# Side-chain replacements in an antibody Fv modelled against a BLUF domain

An arginine in a loop of the target, flanked by acidic antibody side chains, was the most distinctive residue of the site. The target was a BLUF domain-containing protein from Sphingomonadales, and the binder was an antibody Fv. All structures here, and all gains, losses and neutral effects, were computed rather than measured.

Target sequence: MLQIVYISTATGTVDTAAILTTSRRNNARDGLTGLLYTNGKRFLQVLEGDIANVERALGRIDADPRHRAMVVLSSRDVNAREFGGWAMAERVAGDDGDAFVARVRALVAQASPSVRATFDGFVQLHRAA

Starting design: VH: EVQLVESGGGLVQPGGSLRLSCAASGFTVSGYQMHWVRQAPGKGLEWVGLIDLEDEILIYDPKFQDRATISADNSKNTAYLQMNSLRAEDTAVYYCARFHKGKFDYWGQGTLVTVSS VL: DIQMTQSPSSLSASVGDRVTITCRASRDVFIFLNWYQQKPGKAPKVLIYYADTLAEGVPSRFSGSGSGTDYTLTISSLQPEDFATYYCLQRFLSPYTFGQGTKVEIK

In silico complex, binder last:
Amino acid sequence: MLQIVYISTATGTVDTAAILTTSRRNNARDGLTGLLYTNGKRFLQVLEGDIANVERALGRIDADPRHRAMVVLSSRDVNAREFGGWAMAERVAGDDGDAFVARVRALVAQASPSVRATFDGFVQLHRAA
Amino acid sequence: EVQLVESGGGLVQPGGSLRLSCAASGFTVSGYQMHWVRQAPGKGLEWVGLIDLEDEILIYDPKFQDRATISADNSKNTAYLQMNSLRAEDTAVYYCARFHKGKFDYWGQGTLVTVSS
Amino acid sequence: DIQMTQSPSSLSASVGDRVTITCRASRDVFIFLNWYQQKPGKAPKVLIYYADTLAEGVPSRFSGSGSGTDYTLTISSLQPEDFATYYCLQRFLSPYTFGQGTKVEIK
Repeated sequence: MLQIVYISTATGTVDTAAILTTSRRNNARDGLTGLLYTNGKRFLQVLEGDIANVERALGRIDADPRHRAMVVLSSRDVNAREFGGWAMAERVAGDDGDAFVARVRALVAQASPSVRATFDGFVQLHRAA
Repeated sequence: EVQLVESGGGLVQPGGSLRLSCAASGFTVSGYQMHWVRQAPGKGLEWVGLIDLEDEILIYDPKFQDRATISADNSKNTAYLQMNSLRAEDTAVYYCARFHKGKFDYWGQGTLVTVSS
Repeated sequence: DIQMTQSPSSLSASVGDRVTITCRASRDVFIFLNWYQQKPGKAPKVLIYYADTLAEGVPSRFSGSGSGTDYTLTISSLQPEDFATYYCLQRFLSPYTFGQGTKVEIK
């Protein structure tokens, strides 16, 4: 089973509620679990599922005109779903958004210093809001 | 029309430093991922890193992390690569490239850095 | 790091020949595979992106195929202007990595 953590940026004004609704529907349809964490401009997402379904979702997301080019922060093979019970995205830190950020920080801990710094910068922008 | 022009290459002694510039026209640098790619004489292409100024993304190949700094200045529409502690193996043509829609769609012509005693 | 291995390293071919270059990744890079052409003294130029999508202005004799870890660039009928070095690039996971290159020379 493949697990991907990535970030992307909206190309304009986006409806985060509609994105969340669409993501939940598409993930349920495709047997994907994960979370979307966003402040409305920048998106942090975890996707996990069968390799073929994750591949298809990544291609769709990368080609989506509503996002600029995505940056994958972590790619892991996992034996079981780690985000199977998570069904929400957070716009602002301070509740279950903080728990999600802590989980994702652990996933990128083995990445290069500049990848970790990119994640940390994203988290700081959310908290300053 | 989109153009990228690198400059700032030249002859540098080992241990020296250089700052390369990538002047852009036809688009705003801050709205795109700008990448640096190098090529040693007679060798293949090697990715150095990227910056996306507006999205605050800055990522390096780890082997350059401790001696390279990528930056951009939106007021000059220019991306930069600072290289320190240069060695002979850093002798290369350095390209900047814009990343858009899955590809490096525009490249500069490159600037040659020669590290020699 | 994802290693990209091209084969062959070089080849000699005649105008009109069909040329095939392969690229193998050390792990899945999915659709995040590009092909670039580079002529001596010039910057690289994109030919193929998303593994099989032809870039604008690139002649239809160029095509890309493959998925997962194995990718192929094909030139269906080699032209004089196609003598160059070709590189694959994975851009799935940083550091983004190029293959070693394949030099296509006139026979």

Numbering is sequential along each chain. Binder residues are marked heavy or light, and unmarked residues belong to the target.

In the starting model, heavy Asp52 and Asp55 formed salt bridges with that arginine, Arg68, while the rest of CDR-H2 reached strand residues Ile7 and Val71 and the helix bearing Thr118. The light chain covered the helix bearing Glu55 and Asp62, along with strand residues Val72 and Ser75. Each mutant was compared with the working design, the best obtained up to that point.

## Alanine at heavy 55, tyrosine at light 30

With alanine in place of heavy Asp55 and tyrosine in place of light Phe30, predicted affinity improved, and this mutant became the working design. The CDR-H2 alanine gave up the Arg68 salt bridge and Thr9 hydrogen bond, but still rested against Thr9 and kept the backbone hydrogen bond to Arg42. The CDR-L1 tyrosine retained Leu2 and Glu55 but lost Ile51. Removing a carboxylate may have eased charge crowding in CDR-H2, although neither replacement was tested alone.

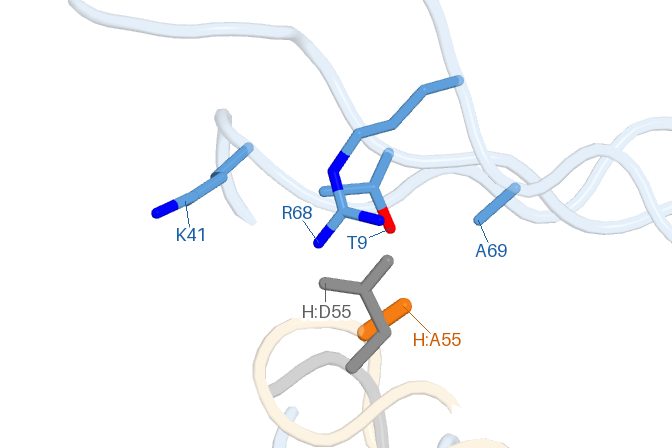
Alanine in place of heavy Asp55 near Thr9, Lys41 and Arg68, with the old side chain gray, the new one orange and target residues blue. Only one of the repeated predictions is pictured each time, with dashes for its possible hydrogen bonds; the text goes by what most predictions agree on, which may be fewer bonds.

## Tyrosine at heavy 52, asparagine at heavy 55

Versus the working design, tyrosine in place of heavy Asp52 with asparagine in place of heavy Ala55 was predicted to bind far worse. No reliable complex emerged, so the new contacts were unknown. Tyrosine could not have supplied the aspartate's salt bridge to Arg68, but either replacement might have been responsible.

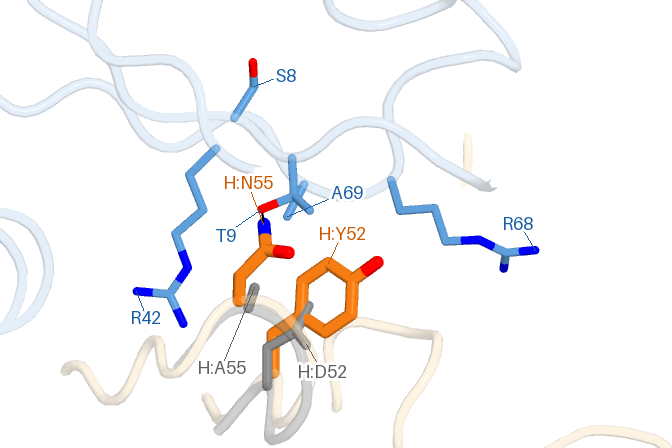
Tyrosine at heavy 52 and asparagine at heavy 55, near Thr9, Arg42 and Arg68.

## Glycine at heavy 56

Once glycine was introduced in place of heavy Glu56, the Fv became a tighter binder in the model, and the replacement was carried forward. The glutamate had paired with Arg42 and lain against Leu125, whereas glycine only grazed Thr118 and Leu125. Heavy Glu54 gained a backbone hydrogen bond to Arg42 and light Ile31 reached Glu55, though heavy Ile57 left Ile7. Glycine's backbone freedom may have let CDR-H2 settle more favorably.

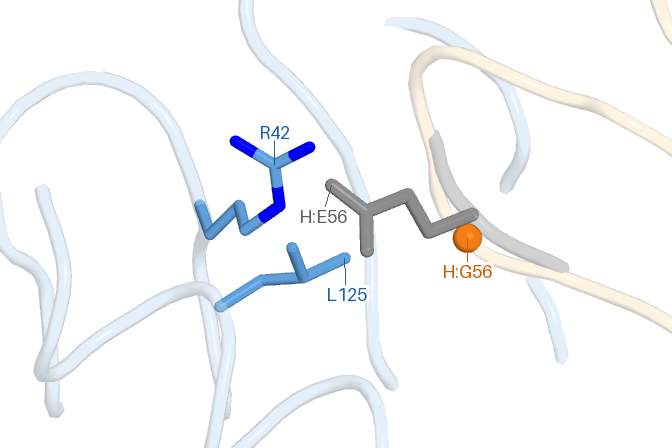
Glycine in place of heavy Glu56, beside Arg42 and Leu125.

## Threonine, valine, leucine and aspartate at heavy 31, 32, 55 and 102

When the heavy chain received threonine in place of Gly31, valine in place of Tyr32, leucine in place of Ala55 and aspartate in place of Gly102, the predicted complex was far weaker. Its arrangement was too uncertain to interpret. Heavy Gly31 had hydrogen-bonded to Arg68 through its backbone, and the others had made only marginal contact. Crowding near Arg68 and repulsion between the new aspartate and Asp62 were both plausible.

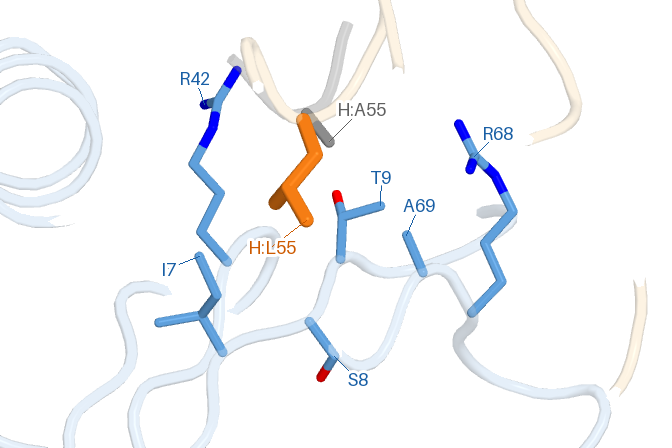
Leucine in place of heavy Ala55, near Thr9, Arg42 and Arg68.

## Leucine at heavy 33

The mutant with leucine in place of heavy Gln33 behaved in the model about like the working design and was not adopted. The CDR-H1 glutamine had skimmed Arg68 through Val71, while leucine sat against Ala69. Heavy Ile57 exchanged Ala69 for Ile7, and heavy Gln65 lost its hydrogen bond to the Ser114 backbone. These changes apparently balanced.

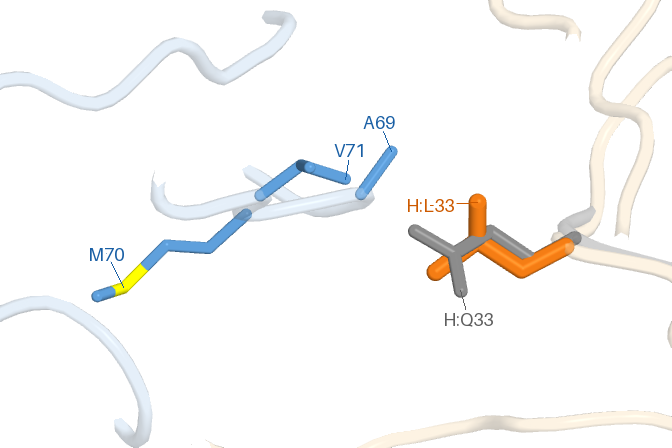
Leucine in place of heavy Gln33, beside Ala69, Met70 and Val71.

## Asparagine at heavy 55

With asparagine alone in place of heavy Ala55, predicted affinity was severely compromised. Alanine had by now only brushed the target, whereas asparagine lay against Thr9 and hydrogen-bonded to it. Heavy Ile57 regained Ile7, and heavy Gln65 lost its bond to the Ser114 backbone. These contacts did not explain so large a loss, but this replacement might have sufficed to weaken the earlier mutant that contained it.

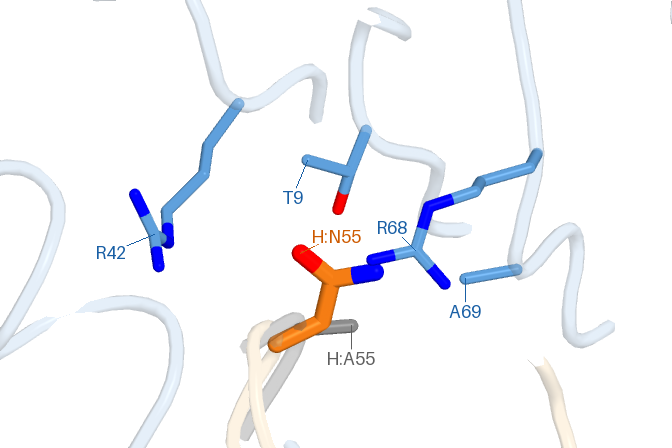
Asparagine in place of heavy Ala55, near Thr9, Arg42 and Arg68.

## Isoleucine, aspartate and leucine at heavy 30, 54 and 56, tryptophan at light 92

A mutant combining isoleucine in place of heavy Ser30, aspartate in place of heavy Glu54, leucine in place of heavy Gly56 and tryptophan in place of light Phe92 was predicted to bind worse than the working design. The isoleucine stayed peripheral, the aspartate added a salt bridge to Lys41, the leucine met Arg42 and Leu125, and the tryptophan extended to Leu58. Heavy Ile57 lost Ala69, and light Ile31 lost Gly59. Giving up the flexible glycine was one possible cost, though not an isolated one.

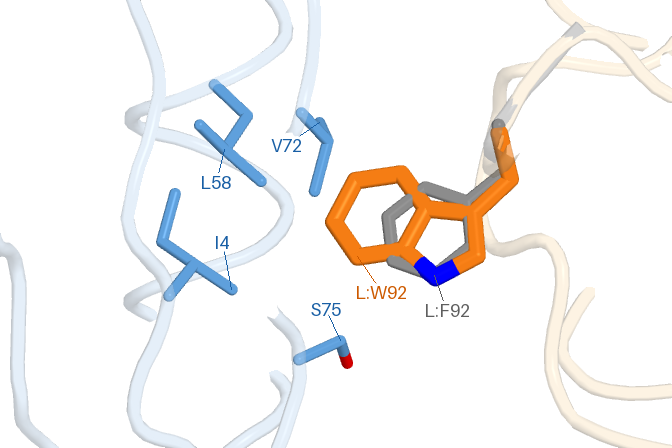
Tryptophan in place of light Phe92, among Ile4, Leu58, Val72 and Ser75.

## Phenylalanine at heavy 55, tryptophan at heavy 56

Once phenylalanine stood in place of heavy Ala55 and tryptophan in place of heavy Gly56, the Fv became a weaker predicted binder. Where the small residues had made only glancing contact, phenylalanine lay against Thr9, Lys41 and Arg68, and tryptophan against Leu125. Heavy Ile57 lost Ala69. The added contact perhaps came at the expense of the loop's preferred shape.

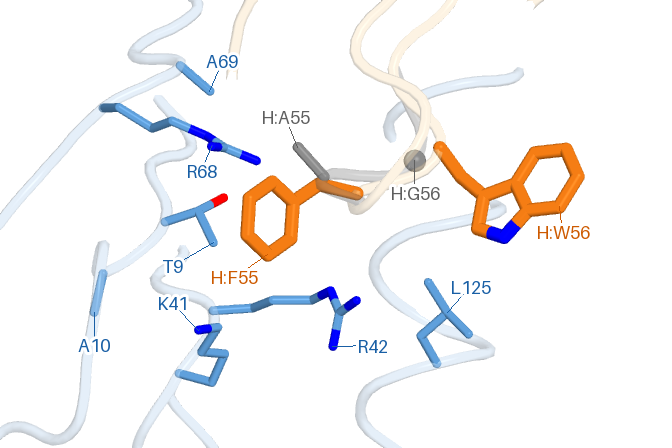
Phenylalanine at heavy 55 and tryptophan at heavy 56, near Thr9, Lys41, Arg68 and Leu125.

## Leucine at heavy 33, phenylalanine, histidine and leucine at light 50, 91 and 92

When leucine in place of heavy Gln33 was combined with phenylalanine in place of light Tyr50, histidine in place of light Arg91 and leucine in place of light Phe92, the modelled complex was tighter. This mutant became the working design.

Asp62 lost its hydrogen bond from the tyrosine and its salt bridge with the arginine; light Phe50 still lay against it, but light His91 made no lasting contact. Light Leu92 kept Val72 and Ser75 and released Ile4. Meanwhile, light Arg27 gained a hydrogen bond to the Ser75 backbone and light Ile31 reached Leu58, suggesting that CDR-L1 had settled closer. Heavy Leu33 again met Ala69, and its earlier neutrality hinted that the gain came from the light chain.

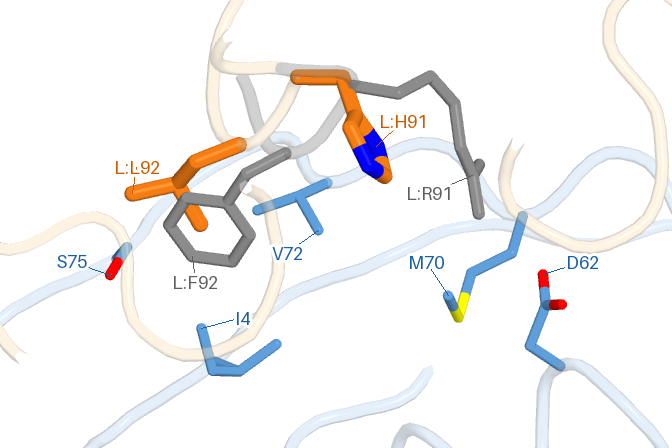
Histidine at light 91 and leucine at light 92, near Asp62, Val72 and Ser75.

## Phenylalanine, tyrosine, aspartate and serine at heavy 33, 52, 55 and 104

The heavy-chain mutant with phenylalanine in place of Leu33, tyrosine in place of Asp52, aspartate in place of Ala55 and serine in place of Phe104 behaved as a severely compromised binder in the model. It could not be placed reliably. The original residues had contacted Ala69, Arg68 and Thr9, respectively, except for heavy Phe104, which may have supported the Fv internally. Loss of the salt bridge from heavy Asp52 was again a possible cause.

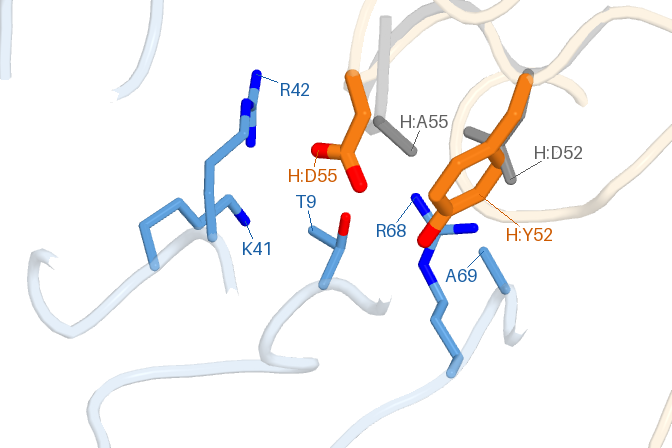
Tyrosine at heavy 52 and aspartate at heavy 55, laid onto the earlier design's pose near Thr9, Arg42 and Arg68.

## Phenylalanine at light 92

With phenylalanine restored in place of light Leu92, predicted affinity fell sharply. Both CDR-L3 side chains touched Val72 and Ser75, but light Arg27 now lost its bond to the Ser75 backbone, and light Ile31 lost Leu58 and its backbone hydrogen bond to Glu55. The ring may have displaced CDR-L1. Since earlier working designs had carried phenylalanine, the size of the penalty might have depended on the neighboring replacements.

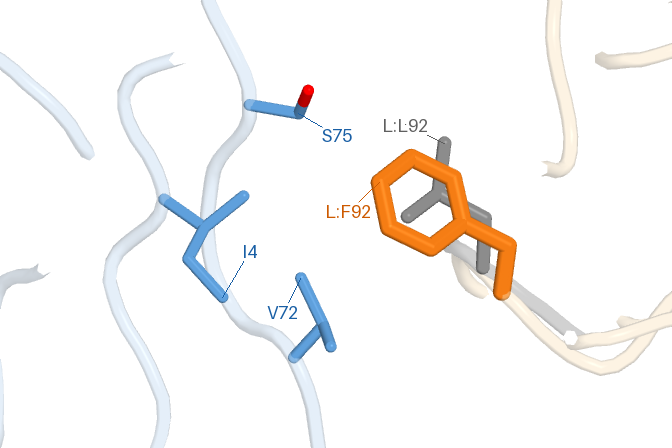
Phenylalanine in place of light Leu92, beside Ile4, Val72 and Ser75.

## Leucine at heavy 101, lysine at light 30

Versus the working design, leucine in place of heavy Lys101 with lysine in place of light Tyr30 was predicted to bind far worse, and no dependable structure resulted. The CDR-H3 lysine had only skirted Asp62, Ala63 and Pro65, while the tyrosine had covered Leu2, Ile51 and Glu55. A charged side chain probably suited that partly hydrophobic patch poorly, though removing the positive charge near Asp62 could also have mattered.

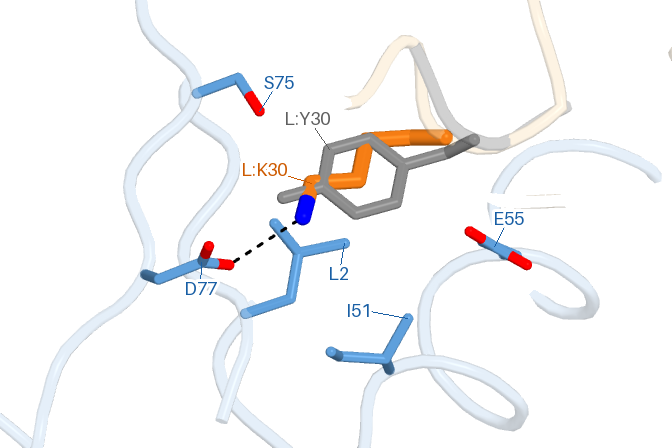
Lysine in place of light Tyr30, near Leu2, Ile51 and Glu55.

## Phenylalanine at heavy 57

Once phenylalanine was introduced in place of heavy Ile57, the Fv became a weaker predicted binder. The ring kept the isoleucine's contacts with Ile7 and Thr118 and added Val71 and Phe122, while heavy Leu33 also reached Val71. These gains did not account for the outcome, which may have reflected strain.

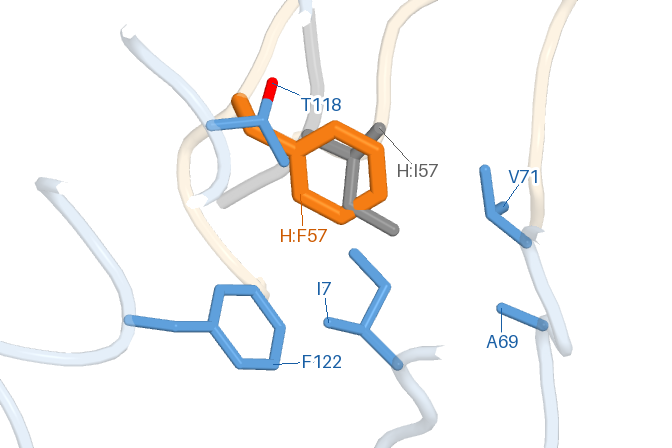
Phenylalanine in place of heavy Ile57, among Ile7, Val71, Thr118 and Phe122.

## Leucine at heavy 57

When leucine was introduced in place of heavy Ile57, the modelled complex was weaker. Leucine kept Ile7 but traded Thr118 for Val71, and the hydrogen bonds from the heavy Leu58 backbone to Thr118 and from heavy Gln65 to Ser114 disappeared. Together with the phenylalanine result, this suggested that isoleucine's β-branched shape mattered beyond hydrophobicity alone.

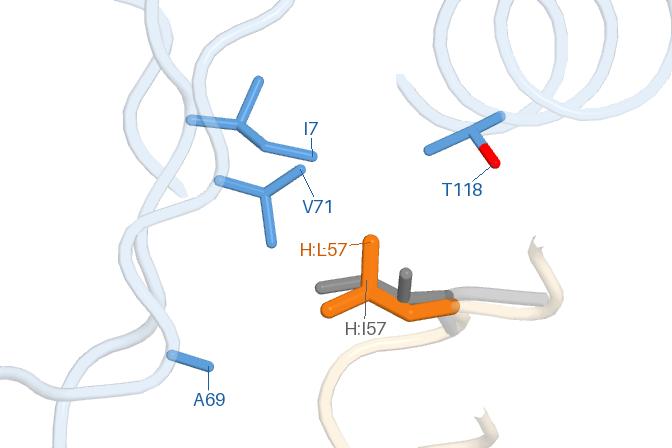
Leucine in place of heavy Ile57, among Ile7, Val71 and Thr118.

## Asparagine at heavy 102, tyrosine at light 31

The mutant with asparagine in place of heavy Gly102 and tyrosine in place of light Ile31 behaved as a far poorer binder in the model. Asparagine hydrogen-bonded to Asp62, as the glycine backbone had done. Tyrosine still touched Glu55 but lost the backbone hydrogen bond to it and the contact with Leu58, and light Phe50 left Asp62. Either larger side chain could have pushed the Fv away from this helix.

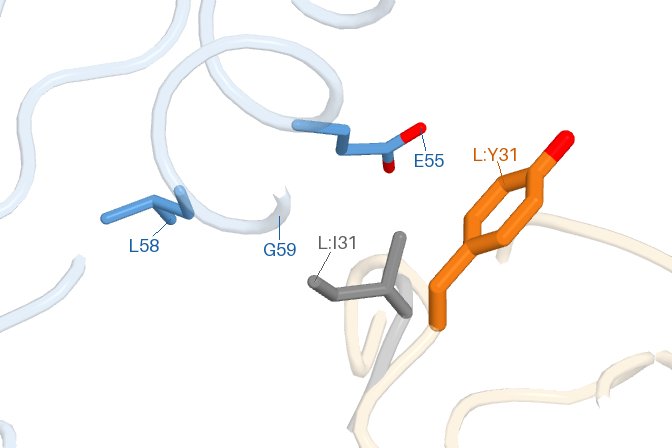
Tyrosine in place of light Ile31, beside Glu55, Leu58 and Gly59.

## Phenylalanine at heavy 59 and light 31

With phenylalanine in place of both heavy Ile59 and light Ile31, predicted affinity was severely compromised, and the binding geometry remained unresolved. The heavy isoleucine had rested on Val115, and the light one on Glu55 and Leu58. Both had faced helices, where a rigid ring may have lacked room.

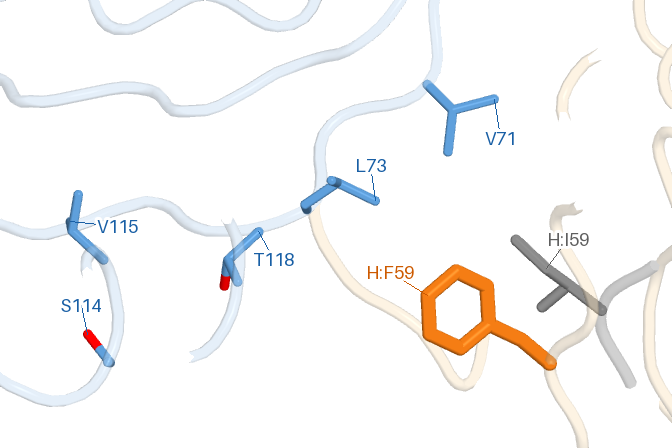
Phenylalanine in place of heavy Ile59, near Ser114, Val115 and Thr118.

## Glutamate at heavy 58 and light 32

Glutamate in place of both heavy Leu58 and light Phe32 was predicted to bind far worse than the working design, with no trustworthy complex. The leucine had bonded to Thr118 through its backbone, which glutamate could in principle also do. The phenylalanine had covered Leu58, Met70 and Val72 of the target, so a charge on that hydrophobic patch was the likelier cause.

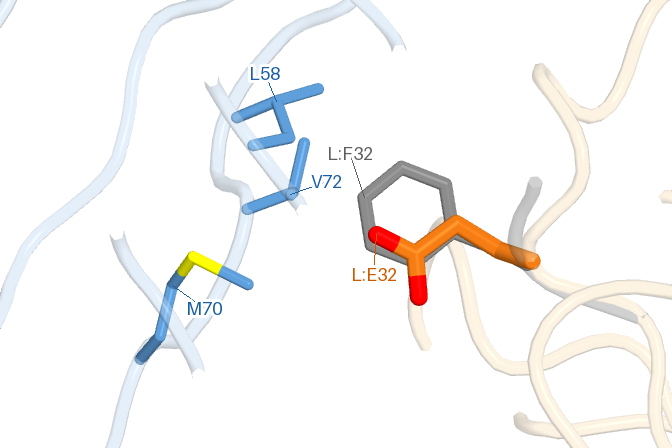
Glutamate in place of light Phe32, laid onto the earlier design's pose near Leu58, Met70 and Val72.

## The resulting design and the preferences of the site

The best design carried heavy Leu33, Ala55 and Gly56 with light Tyr30, Phe50, His91 and Leu92. It was predicted to bind far better than the starting Fv, and its interface was modelled with confidence.

Final design: VH: EVQLVESGGGLVQPGGSLRLSCAASGFTVSGYLMHWVRQAPGKGLEWVGLIDLEAGILIYDPKFQDRATISADNSKNTAYLQMNSLRAEDTAVYYCARFHKGKFDYWGQGTLVTVSS VL: DIQMTQSPSSLSASVGDRVTITCRASRDVYIFLNWYQQKPGKAPKVLIYFADTLAEGVPSRFSGSGSGTDYTLTISSLQPEDFATYYCLQHLLSPYTFGQGTKVEIK

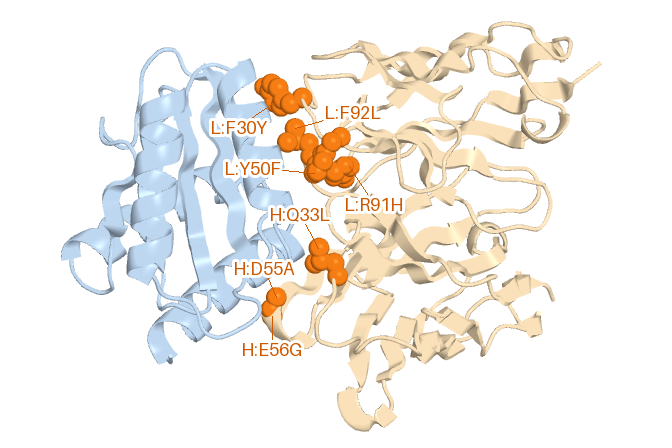
The whole final complex, with the target pale blue, the binder pale orange and side chains differing from the start as orange spheres.

On the heavy chain, the predictions favored acidic residues at 52 and 54 facing Arg68, followed by alanine at 55 and glycine at 56. They favored isoleucine specifically at heavy 57, against Ile7 and Thr118, with heavy Ile59 on Val115 and hydrogen bonds to Thr118 and Ser114 preserved. Glycines at heavy 31 and 102 offered backbone bonds to Arg68 and Asp62.

On the light chain, the predictions favored aromatic residues at 30 and 32, over the patches around Ile51 and Met70, and isoleucine at 31 against Glu55 and Leu58. Leucine was preferred at light 92, beside Val72 and Ser75, with light Arg27 bonding to Ser75. Asp62 did not require a salt bridge.

The clearest replacements to avoid, each tested alone, were asparagine at heavy 55, leucine or phenylalanine at heavy 57, and phenylalanine at light 92 in the final background. Combined mutants also argued, less directly, against tyrosine at heavy 52, bulk at heavy 56, rings at light 31 and charges at light 30 or 32. Overall, the predictions favored side chains that appeared to let the loops sit well over those that merely added contacts.